Mutations in a nanobody directed at Ignicoccus Alba

The nanobody covers a mostly helical surface of Alba, a DNA/RNA-binding protein from Ignicoccus. One helix presents leucine and valine side chains and ends in small polar residues, and a second contributes arginines. Every structure and binding outcome described here is computed rather than measured.

Target sequence: MTKEVIVVRDKPVSEYVLNAVVAFNSGAEEVEIVGRGRYISKAVVVFNRLRERLEETLKVVNVEIGSEESRRGRPVAYIKIRVTQGL

Starting nanobody sequence: QVQLQESGGGLVQAGGSLRLSCAASGQTSGLIAMGWFRQAPGKEREFVALIVLRRGSTYYADSVQGRFTISRDNAETTVYLQMNSLKPEDTAVYYCAAYVRKPGPSFGYPRYWGQGTQVTVSS

In silico complex, binder last:
């Protein structure tokens, strides 16, 4: 049950997509794309670009949305998109 | 235990073309993908192009999509980067990089890097 986590921040979308592609080709069973706060929309963009490239072979296992407590005790919104590559 | 050797860099006028080559030697059977990164002065190294060796799937940075083409030689584990419609902002040191099959902490990073080849695009 190998899961690789990609936390989306300031790097270009194409680099996160690259990391996901390499993850699957290196033996990862699942990739989880994580965006927090202002990076939530960018995490969705990364997912959409990856889906465009992998099309029907990409399957969404789960999408989790919520809030978690930051170091400063404030809630921080997040999205976690967990995907696998079938066939 | 894998060596990557780039060639084909040089000076070219804007609008021109250049083809880079990267030959992999040594224990190449473990390689799963090869690609190109570049670094302009004062900037961070950035992804350019990747080819998955077994499937032949290709991936490009947005800034080069439609202008650059990555390809491979099946017999020799050599990859090529055809660069067309070159712009001054393509000026950088171009690095060949190679990935191996390995889950774990090295995941997502190339295991092997070449020495780099300079590409300079003049206006």
């Amino acid at each position: 049950m190998t899961k690789e986590v990609i936390v989306v921040r300031d790097k270009p979308v194409s680099e996160y997509v690259l990391n996901a592609v390499v993850a699957f080709n290196s033996g990862a069973e699942e990739v989880e794309i994580v965006g927090r706060g202002r990076y939530i929309s960018k995490a969705v963009v990364v997912f959409n670009r990856l889906r465009e490239r992998l099309e029907e072979t990409l399957k969404v296992v789960n999408v989790e949305i919520g809030s978690e407590e930051s170091r400063r005790g404030r809630p921080v919104a997040y999205i976690k998109i967990r995907v696998t590559q079938g066939l | 235990q894998v060596q990557l050797q780039e060639s084909g860099g040089g000076l070219v006028q804007a609008g021109g073309s250049l083809r880079l080559s990267c030959a992999a030697s040594g224990q190449t059977s473990g390689l799963i993908a090869m690609g190109w990164f570049r670094q302009a002065p004062g900037k961070e190294r950035e992804f350019v192009a990747l080819i998955v060796l077994r499937r032949g799937s290709t991936y490009y940075a947005d800034s080069v999509q439609g202008r650059f083409t990555i390809s491979r030689d099946n017999a020799e584990t050599t990859v090529y980067l055809q660069m067309n419609s070159l712009k001054p902002e393509d000026t950088a040191v171009y690095y060949c990089a190679a990935y191996v099959r390995k889950p774990g902490p090295s995941f997502g990073y190339p295991r092997y890097w070449g020495q780099g080849t300079q590409v300079t695009v003049s206006s």

Residues are numbered sequentially along each chain, not by an antibody scheme. All mutations are in the nanobody. Each variant is built from and compared with the parent sequence, meaning the best design up to that point.

The first variant is Tyr59→Glu + Tyr99→Trp. In the parent, Tyr59 of CDR2 lies against target Val21 and Arg53, and Tyr99 of CDR3 against target Val22. The pair is best viewed as a predicted downgrade to binding. The model cannot place this variant reliably, so neither mutation can be singled out.

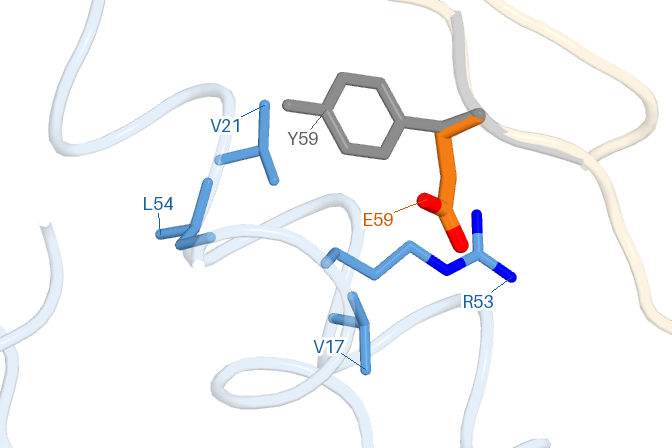
Tyr59→Glu overlaid on the parent pose near target Val21 and Arg53, with the old side chain gray, the new one orange and target residues blue. The close-ups each come from a single predicted structure, whose polar contacts are dashed; the discussion ignores those that don't recur across predictions.

Leu50→Glu + Tyr99→His replaces the CDR2 leucine touching target Leu18 and the tyrosine touching target Val22. In short, binding is predicted to be worse. No dependable binding mode emerges. Both mutations bring more polar groups to a hydrophobic patch, where burying them is probably costly.

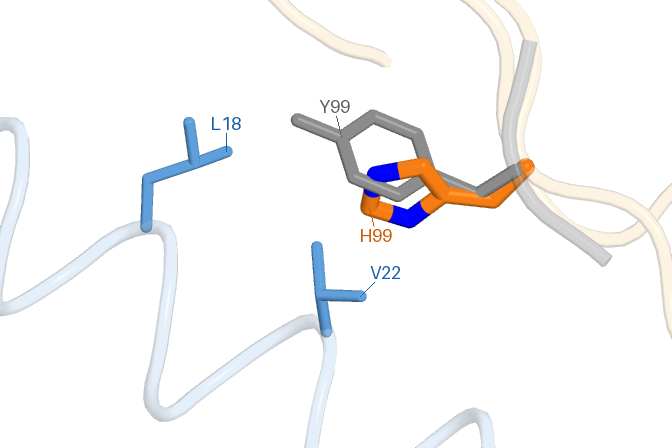
Tyr99→His overlaid on the parent pose near target Leu18 and Val22.

Ala33→Val + Leu50→Met + Tyr99→Trp alters the same two contacts, along with a CDR1 alanine that has no consistent partner. The variant is expected to lose affinity for the target. Its placement is uncertain, and because all three side chains are compatible with a hydrophobic surface, chemistry offers no obvious explanation.

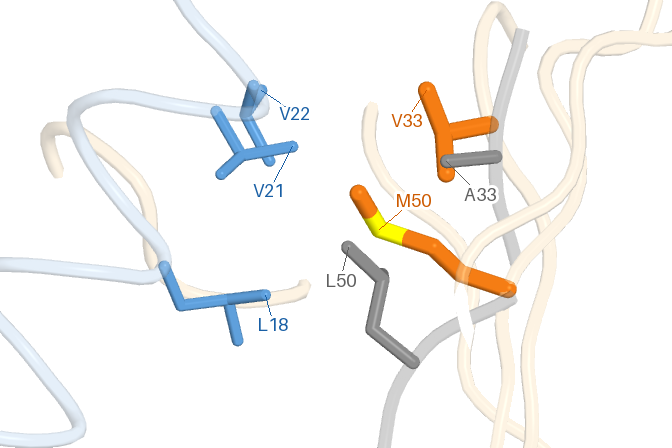
Leu50→Met and Ala33→Val with target Leu18, Val21 and Val22.

Lys102→Arg changes a CDR3 residue that only grazes target Ser26. Predicted affinity stands below that of the parent sequence. The complex is unresolved, and so marginal a contact does not explain the cost of a mutation that preserves charge.

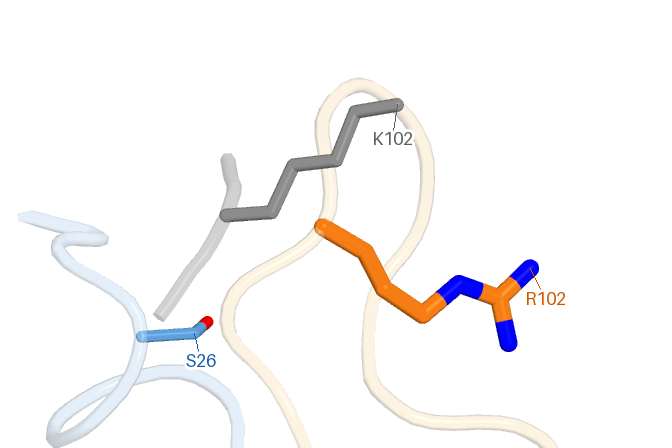
Lys102→Arg beside target Ser26.

Tyr59→Trp enlarges the ring resting on target Val21 and Arg53. This counts as a downgrade to modelled binding. No reliable pose is found. The indole may fit poorly between these residues, although no clash is established.

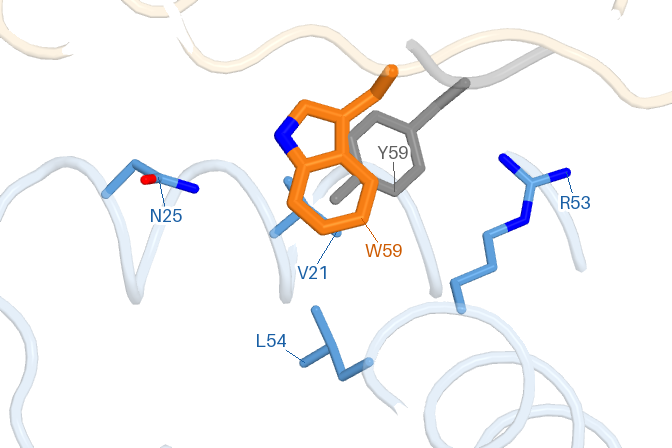
Tyr59→Trp with target Val21, Asn25, Arg53 and Leu54.

Val52→Asn + Arg55→Gly changes two CDR2 residues, the valine contacting target Asn25 and the arginine brushing target Gln85. In summary, binding is again predicted to be weaker. The nanobody has no well-defined position. Lost nonpolar contact or a more flexible loop could be responsible.

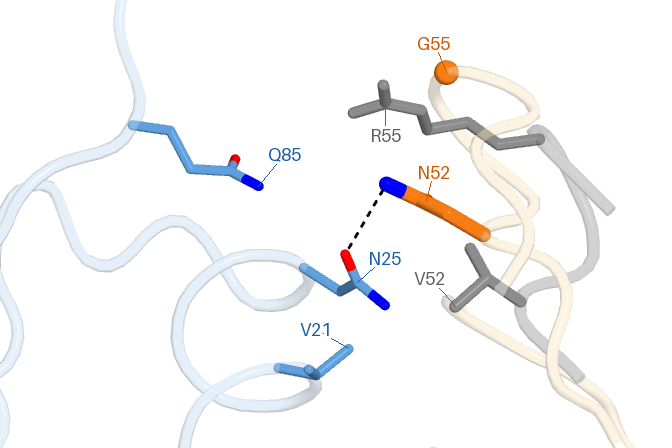
Val52→Asn and Arg55→Gly with target Val21, Asn25 and Gln85.

Leu50→Met + Tyr59→Glu + Tyr99→Trp replaces the residues touching target Leu18, Val21, Val22 and Arg53. This variant is predicted to lose affinity. With no trustworthy structure, the result speaks against the combination in this parent but not against any one member.

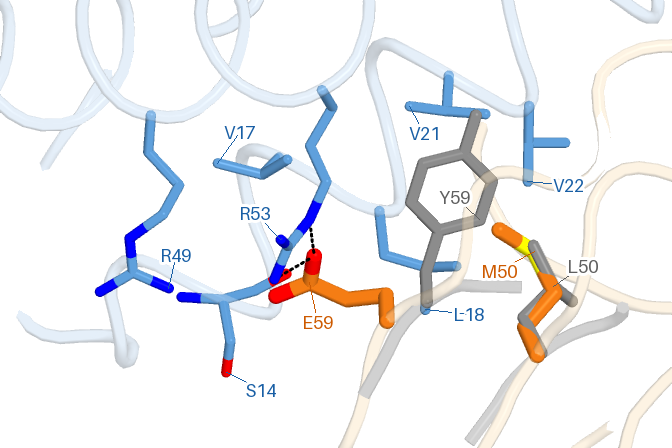
Tyr59→Glu and Leu50→Met with target Leu18, Val21, Arg49 and Arg53.

Tyr59→Gly + Gly108→Ile removes the ring on target Val21 and Arg53 and adds a side chain where CDR3 skims target Asn19 and Val22. Computed affinity falls below the parent's. The pose is indeterminate. Glycine presumably leaves a gap at position 59, while isoleucine may constrain the CDR3 backbone.

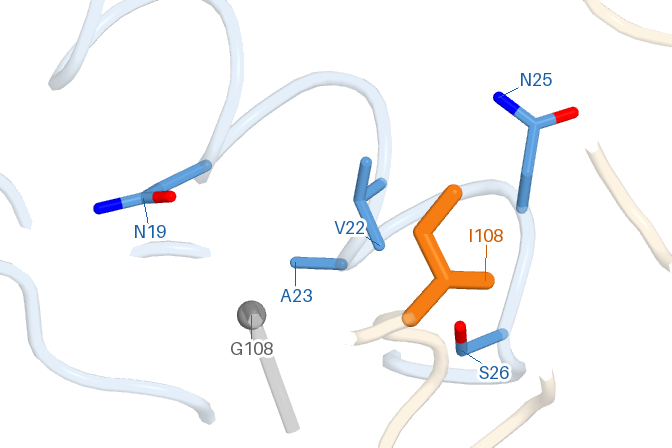
Gly108→Ile overlaid on the parent pose near target Asn19, Val22 and Ser26.

Leu50→Met + Tyr59→Glu + Lys102→Arg alters the contacts with target Leu18, Val21 and Arg53 and the glancing one with target Ser26. The set amounts to a predicted downgrade, again without a reliable complex. Arg102 is unfavorable alone and may contribute here. The parent is still the starting sequence.

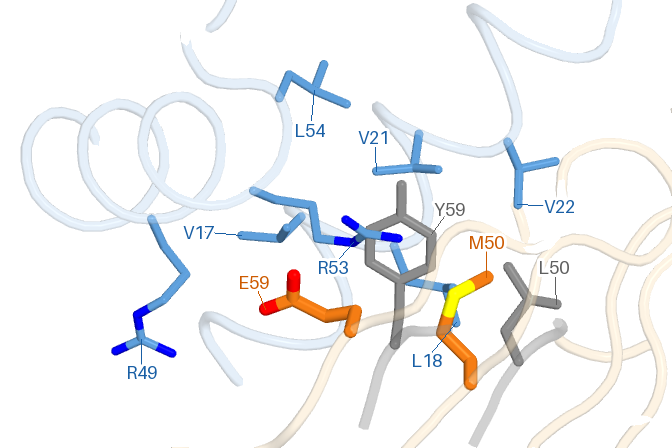
Tyr59→Glu and Leu50→Met with target Val17, Leu18, Val21 and Arg53.

Ala33→Val + Tyr59→Glu + Pro110→Glu replaces the tyrosine on target Val21 and Arg53, together with CDR1 and CDR3 residues that lack steady partners. In brief, binding is expected to be better, and all three mutations enter the parent sequence. Glu59 keeps the tyrosine's contacts and adds a salt bridge to Arg53. Val33 lightly touches target Asn25, while Glu110 has no persistent contact. Elsewhere, nanobody Phe37 gains target Leu18, and Phe107 gains target Thr2 and Gly27. Charge pairing plausibly helps, but earlier Glu59 variants fare worse, so any benefit seems to depend on the accompanying mutations.

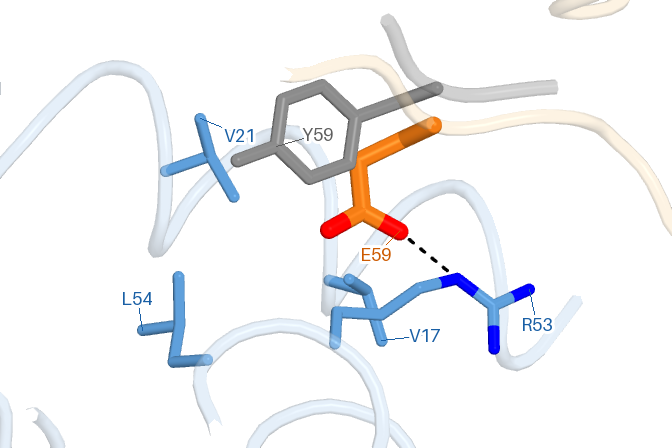
Tyr59→Glu with target Val17, Val21, Arg53 and Leu54.

Tyr99→Ile + Phe107→Leu changes the ring on target Val22 and the CDR3 ring that spans target Thr2, Glu4, Gly27 and Ala28. The variant is expected to lose much of its affinity. It cannot be positioned with confidence. Both sites remain hydrophobic, which suggests that at least one needs the breadth of an aromatic ring.

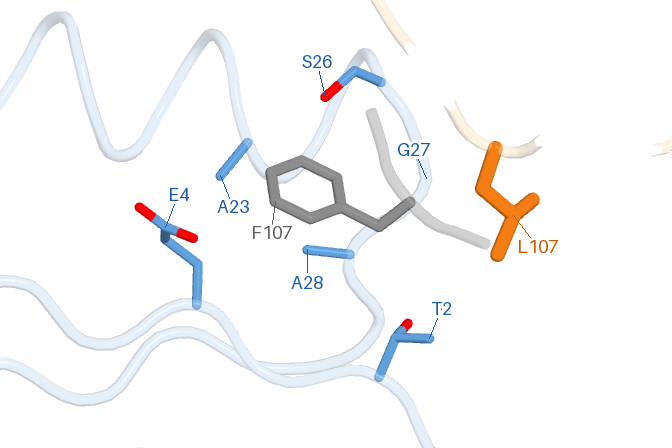
Phe107→Leu overlaid on the parent pose near target Thr2, Glu4, Gly27 and Ala28.

Val52→Ile + Tyr99→Arg + Arg101→Leu alters the contacts with target Asn25 and Val22, plus a CDR3 arginine that hydrogen-bonds to the backbone of target Asn25 and Ser26. Predicted affinity stands far below that of the parent. No stable placement results. A leucine side chain cannot donate those bonds, and Arg99 would bring charge to a nonpolar patch, so either could matter.

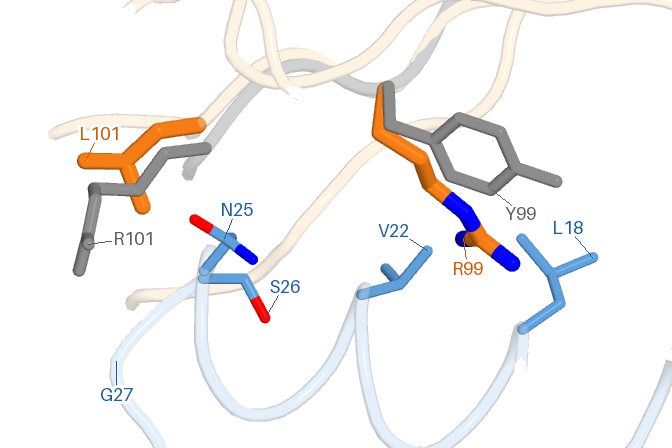
Tyr99→Arg and Arg101→Leu overlaid on the parent pose near target Val22, Asn25 and Ser26.

Leu50→Met alone changes the residue against target Leu18. It represents a large predicted upgrade to binding and is carried forward. Met50 retains Leu18 and also reaches target Val21, although nanobody Val52 loses its firm contact with target Asn25, and Arg101 its hydrogen bond to the target Ser26 backbone. The longer, flexible side chain probably fits the hydrophobic patch more fully. Met50 also occurs in three poorer variants of the starting sequence, so its advantage appears to depend on context.

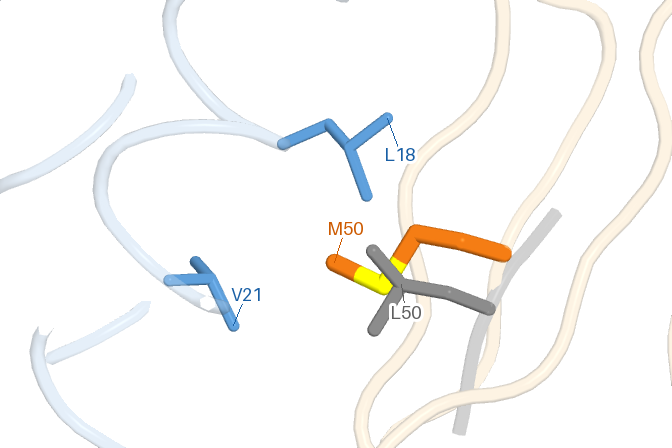
Leu50→Met with target Leu18 and Val21.

Phe107→Asp + Gly108→Ile replaces the ring covering target Thr2, Glu4, Ala23 and Ser26 through Ala28, and a glycine whose backbone now hydrogen-bonds to that of target Ser26. The upshot is much worse predicted binding. Asp107 makes no lasting contact, and Ile108 touches Ser26 and Ala28 without the backbone bond. Nanobody Arg101 gains a bond to the target Asn25 backbone, while Phe47 loses target Glu15. The missing ring and glycine bond probably outweigh these gains, and aspartate may also be repelled by Glu4.

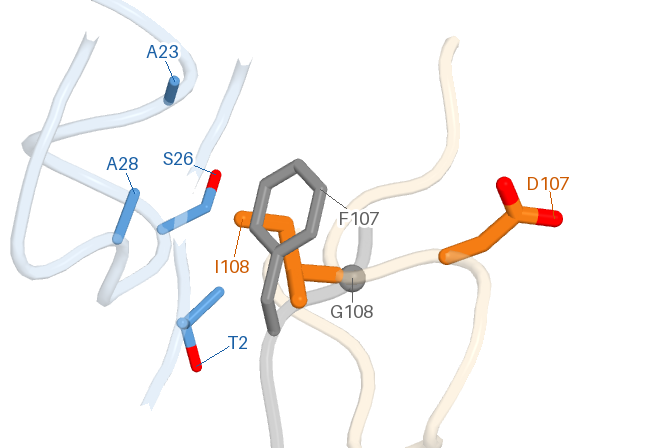
Phe107→Asp and Gly108→Ile near target Thr2, Ala23, Ser26 and Ala28, with the parent overlaid on the new pose.

Glu59→Tyr + Tyr99→Phe + Arg101→Leu changes a glutamate that now touches target Ser14 and Val17 and forms salt bridges with target Arg49 and Arg53. The other two residues meet target Leu18 and Val22, and target Ser26, respectively. The variant is predicted to lose affinity sharply. Its pose is unreliable. Tyrosine cannot form salt bridges, a plausible cause, but the loss of the Tyr99 hydroxyl or of Arg101 may contribute.

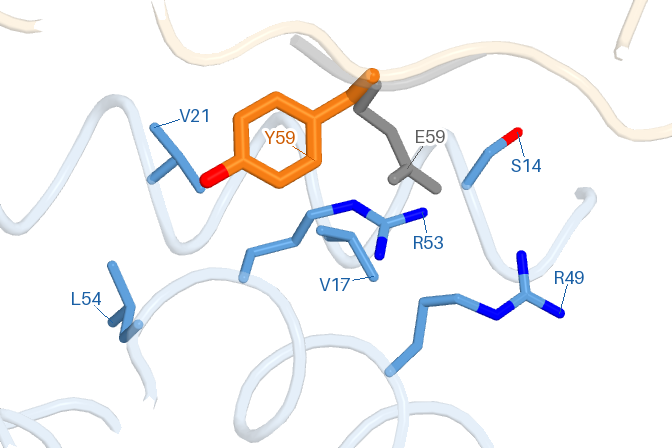
Glu59→Tyr overlaid on the parent pose near target Ser14, Val17, Arg49 and Arg53.

Val52→Ile + Thr58→Leu + Gly108→Glu changes the valine that grazes target Val21 and Asn25, a CDR2 threonine at the edge of target Arg53, and the glycine bonded to target Ser26. Modelled affinity lies well below the parent's. No credible complex is obtained. Like the other replacements of Gly108, this result hints that the loop accommodates a side chain poorly, though none tests it alone.

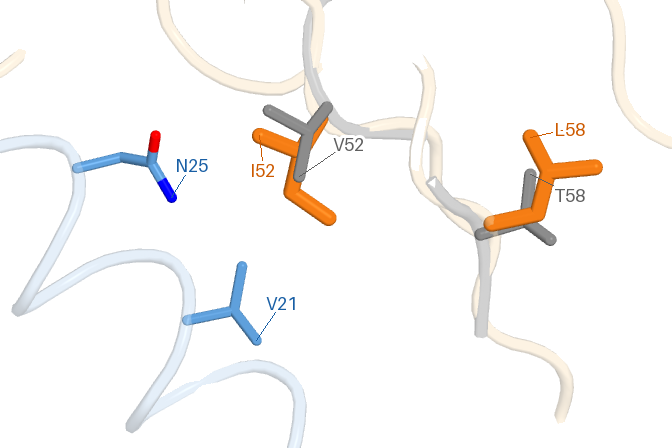
Val52→Ile and Thr58→Leu overlaid on the parent pose near target Val21 and Asn25.

Ser57→Leu + Tyr99→Trp replaces a CDR2 serine with no regular partner and the tyrosine on target Leu18 and Val22. The pair can be regarded as a major predicted upgrade, and both mutations join the parent sequence. Leu57 makes new contacts with target Val21 and Arg53, while Trp99 keeps the tyrosine's partners. Greater buried nonpolar surface is the likely reason. The two contributions are not separated, and Trp99 accompanies worse predictions in earlier backgrounds.

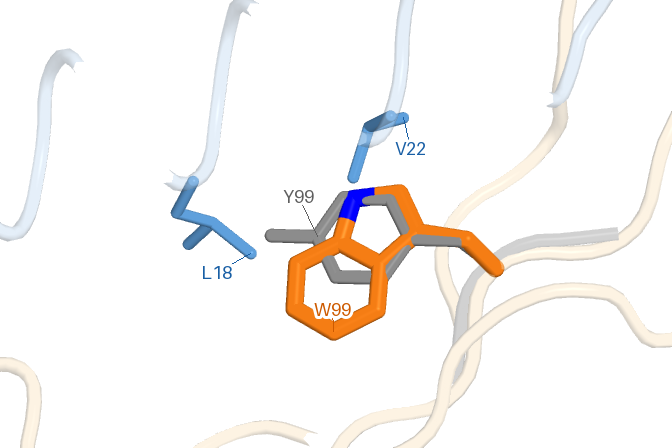
Tyr99→Trp with target Leu18 and Val22.

Val33→Leu + Val52→Ala + Tyr109→Leu alters the valine now against target Val22, the valine near target Val21 and Asn25, and a CDR3 tyrosine on target Val22 and Ser26. Put briefly, computed binding is far worse. The model settles on no convincing arrangement. Changing two side chains around Val22 may spoil a close fit, although Ala52 cannot be excluded as a cause.

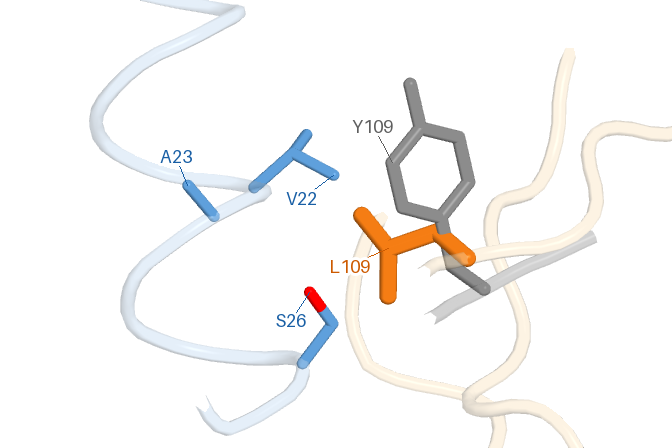
Tyr109→Leu overlaid on the parent pose near target Val22, Ala23 and Ser26.

The best design overall is therefore Ala33→Val + Leu50→Met + Ser57→Leu + Tyr59→Glu + Tyr99→Trp + Pro110→Glu. It is predicted to bind far better than the starting nanobody, and its interface is modelled with confidence.

Final nanobody sequence: QVQLQESGGGLVQAGGSLRLSCAASGQTSGLIVMGWFRQAPGKEREFVAMIVLRRGLTEYADSVQGRFTISRDNAETTVYLQMNSLKPEDTAVYYCAAWVRKPGPSFGYERYWGQGTQVTVSS

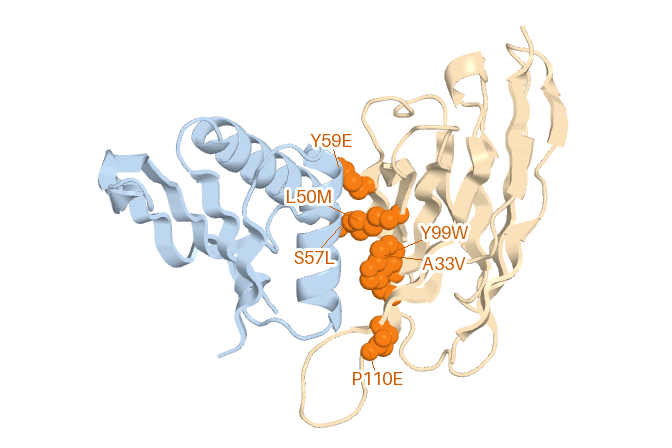
The final complex, with the target pale blue, the nanobody pale orange and side chains that differ from the start as orange spheres.

The predictions favor a binder that covers target Leu18, Val21 and Val22 with hydrophobic side chains. Nanobody Val33, Met50, Leu57 and Trp99 do this with framework Phe37 and Phe47 and the ring of Tyr109. Met50 is the only mutation predicted to help when tried on its own. Target Arg49 and Arg53 appear to suit acidic partners: nanobody Glu59 pairs with both, while Asp62 and the backbone of Tyr60 also engage Arg49. Around target Ser26, the models favor keeping nanobody Ile32 and Arg101, an aromatic ring at position 107, and glycine at 108 with its backbone hydrogen bond.

The predictions discourage charged or strongly polar residues at nanobody positions 50 and 99, loss of the rings at 107 and 109, and side chains at 108, although this evidence comes from combined mutations. Arg102 and Trp59 are each unfavorable alone in the starting sequence. Background also matters: four of the six retained mutations first appear in variants with worse predicted binding, so a chemically reasonable mutation can merit another test with different companions or once the parent has changed.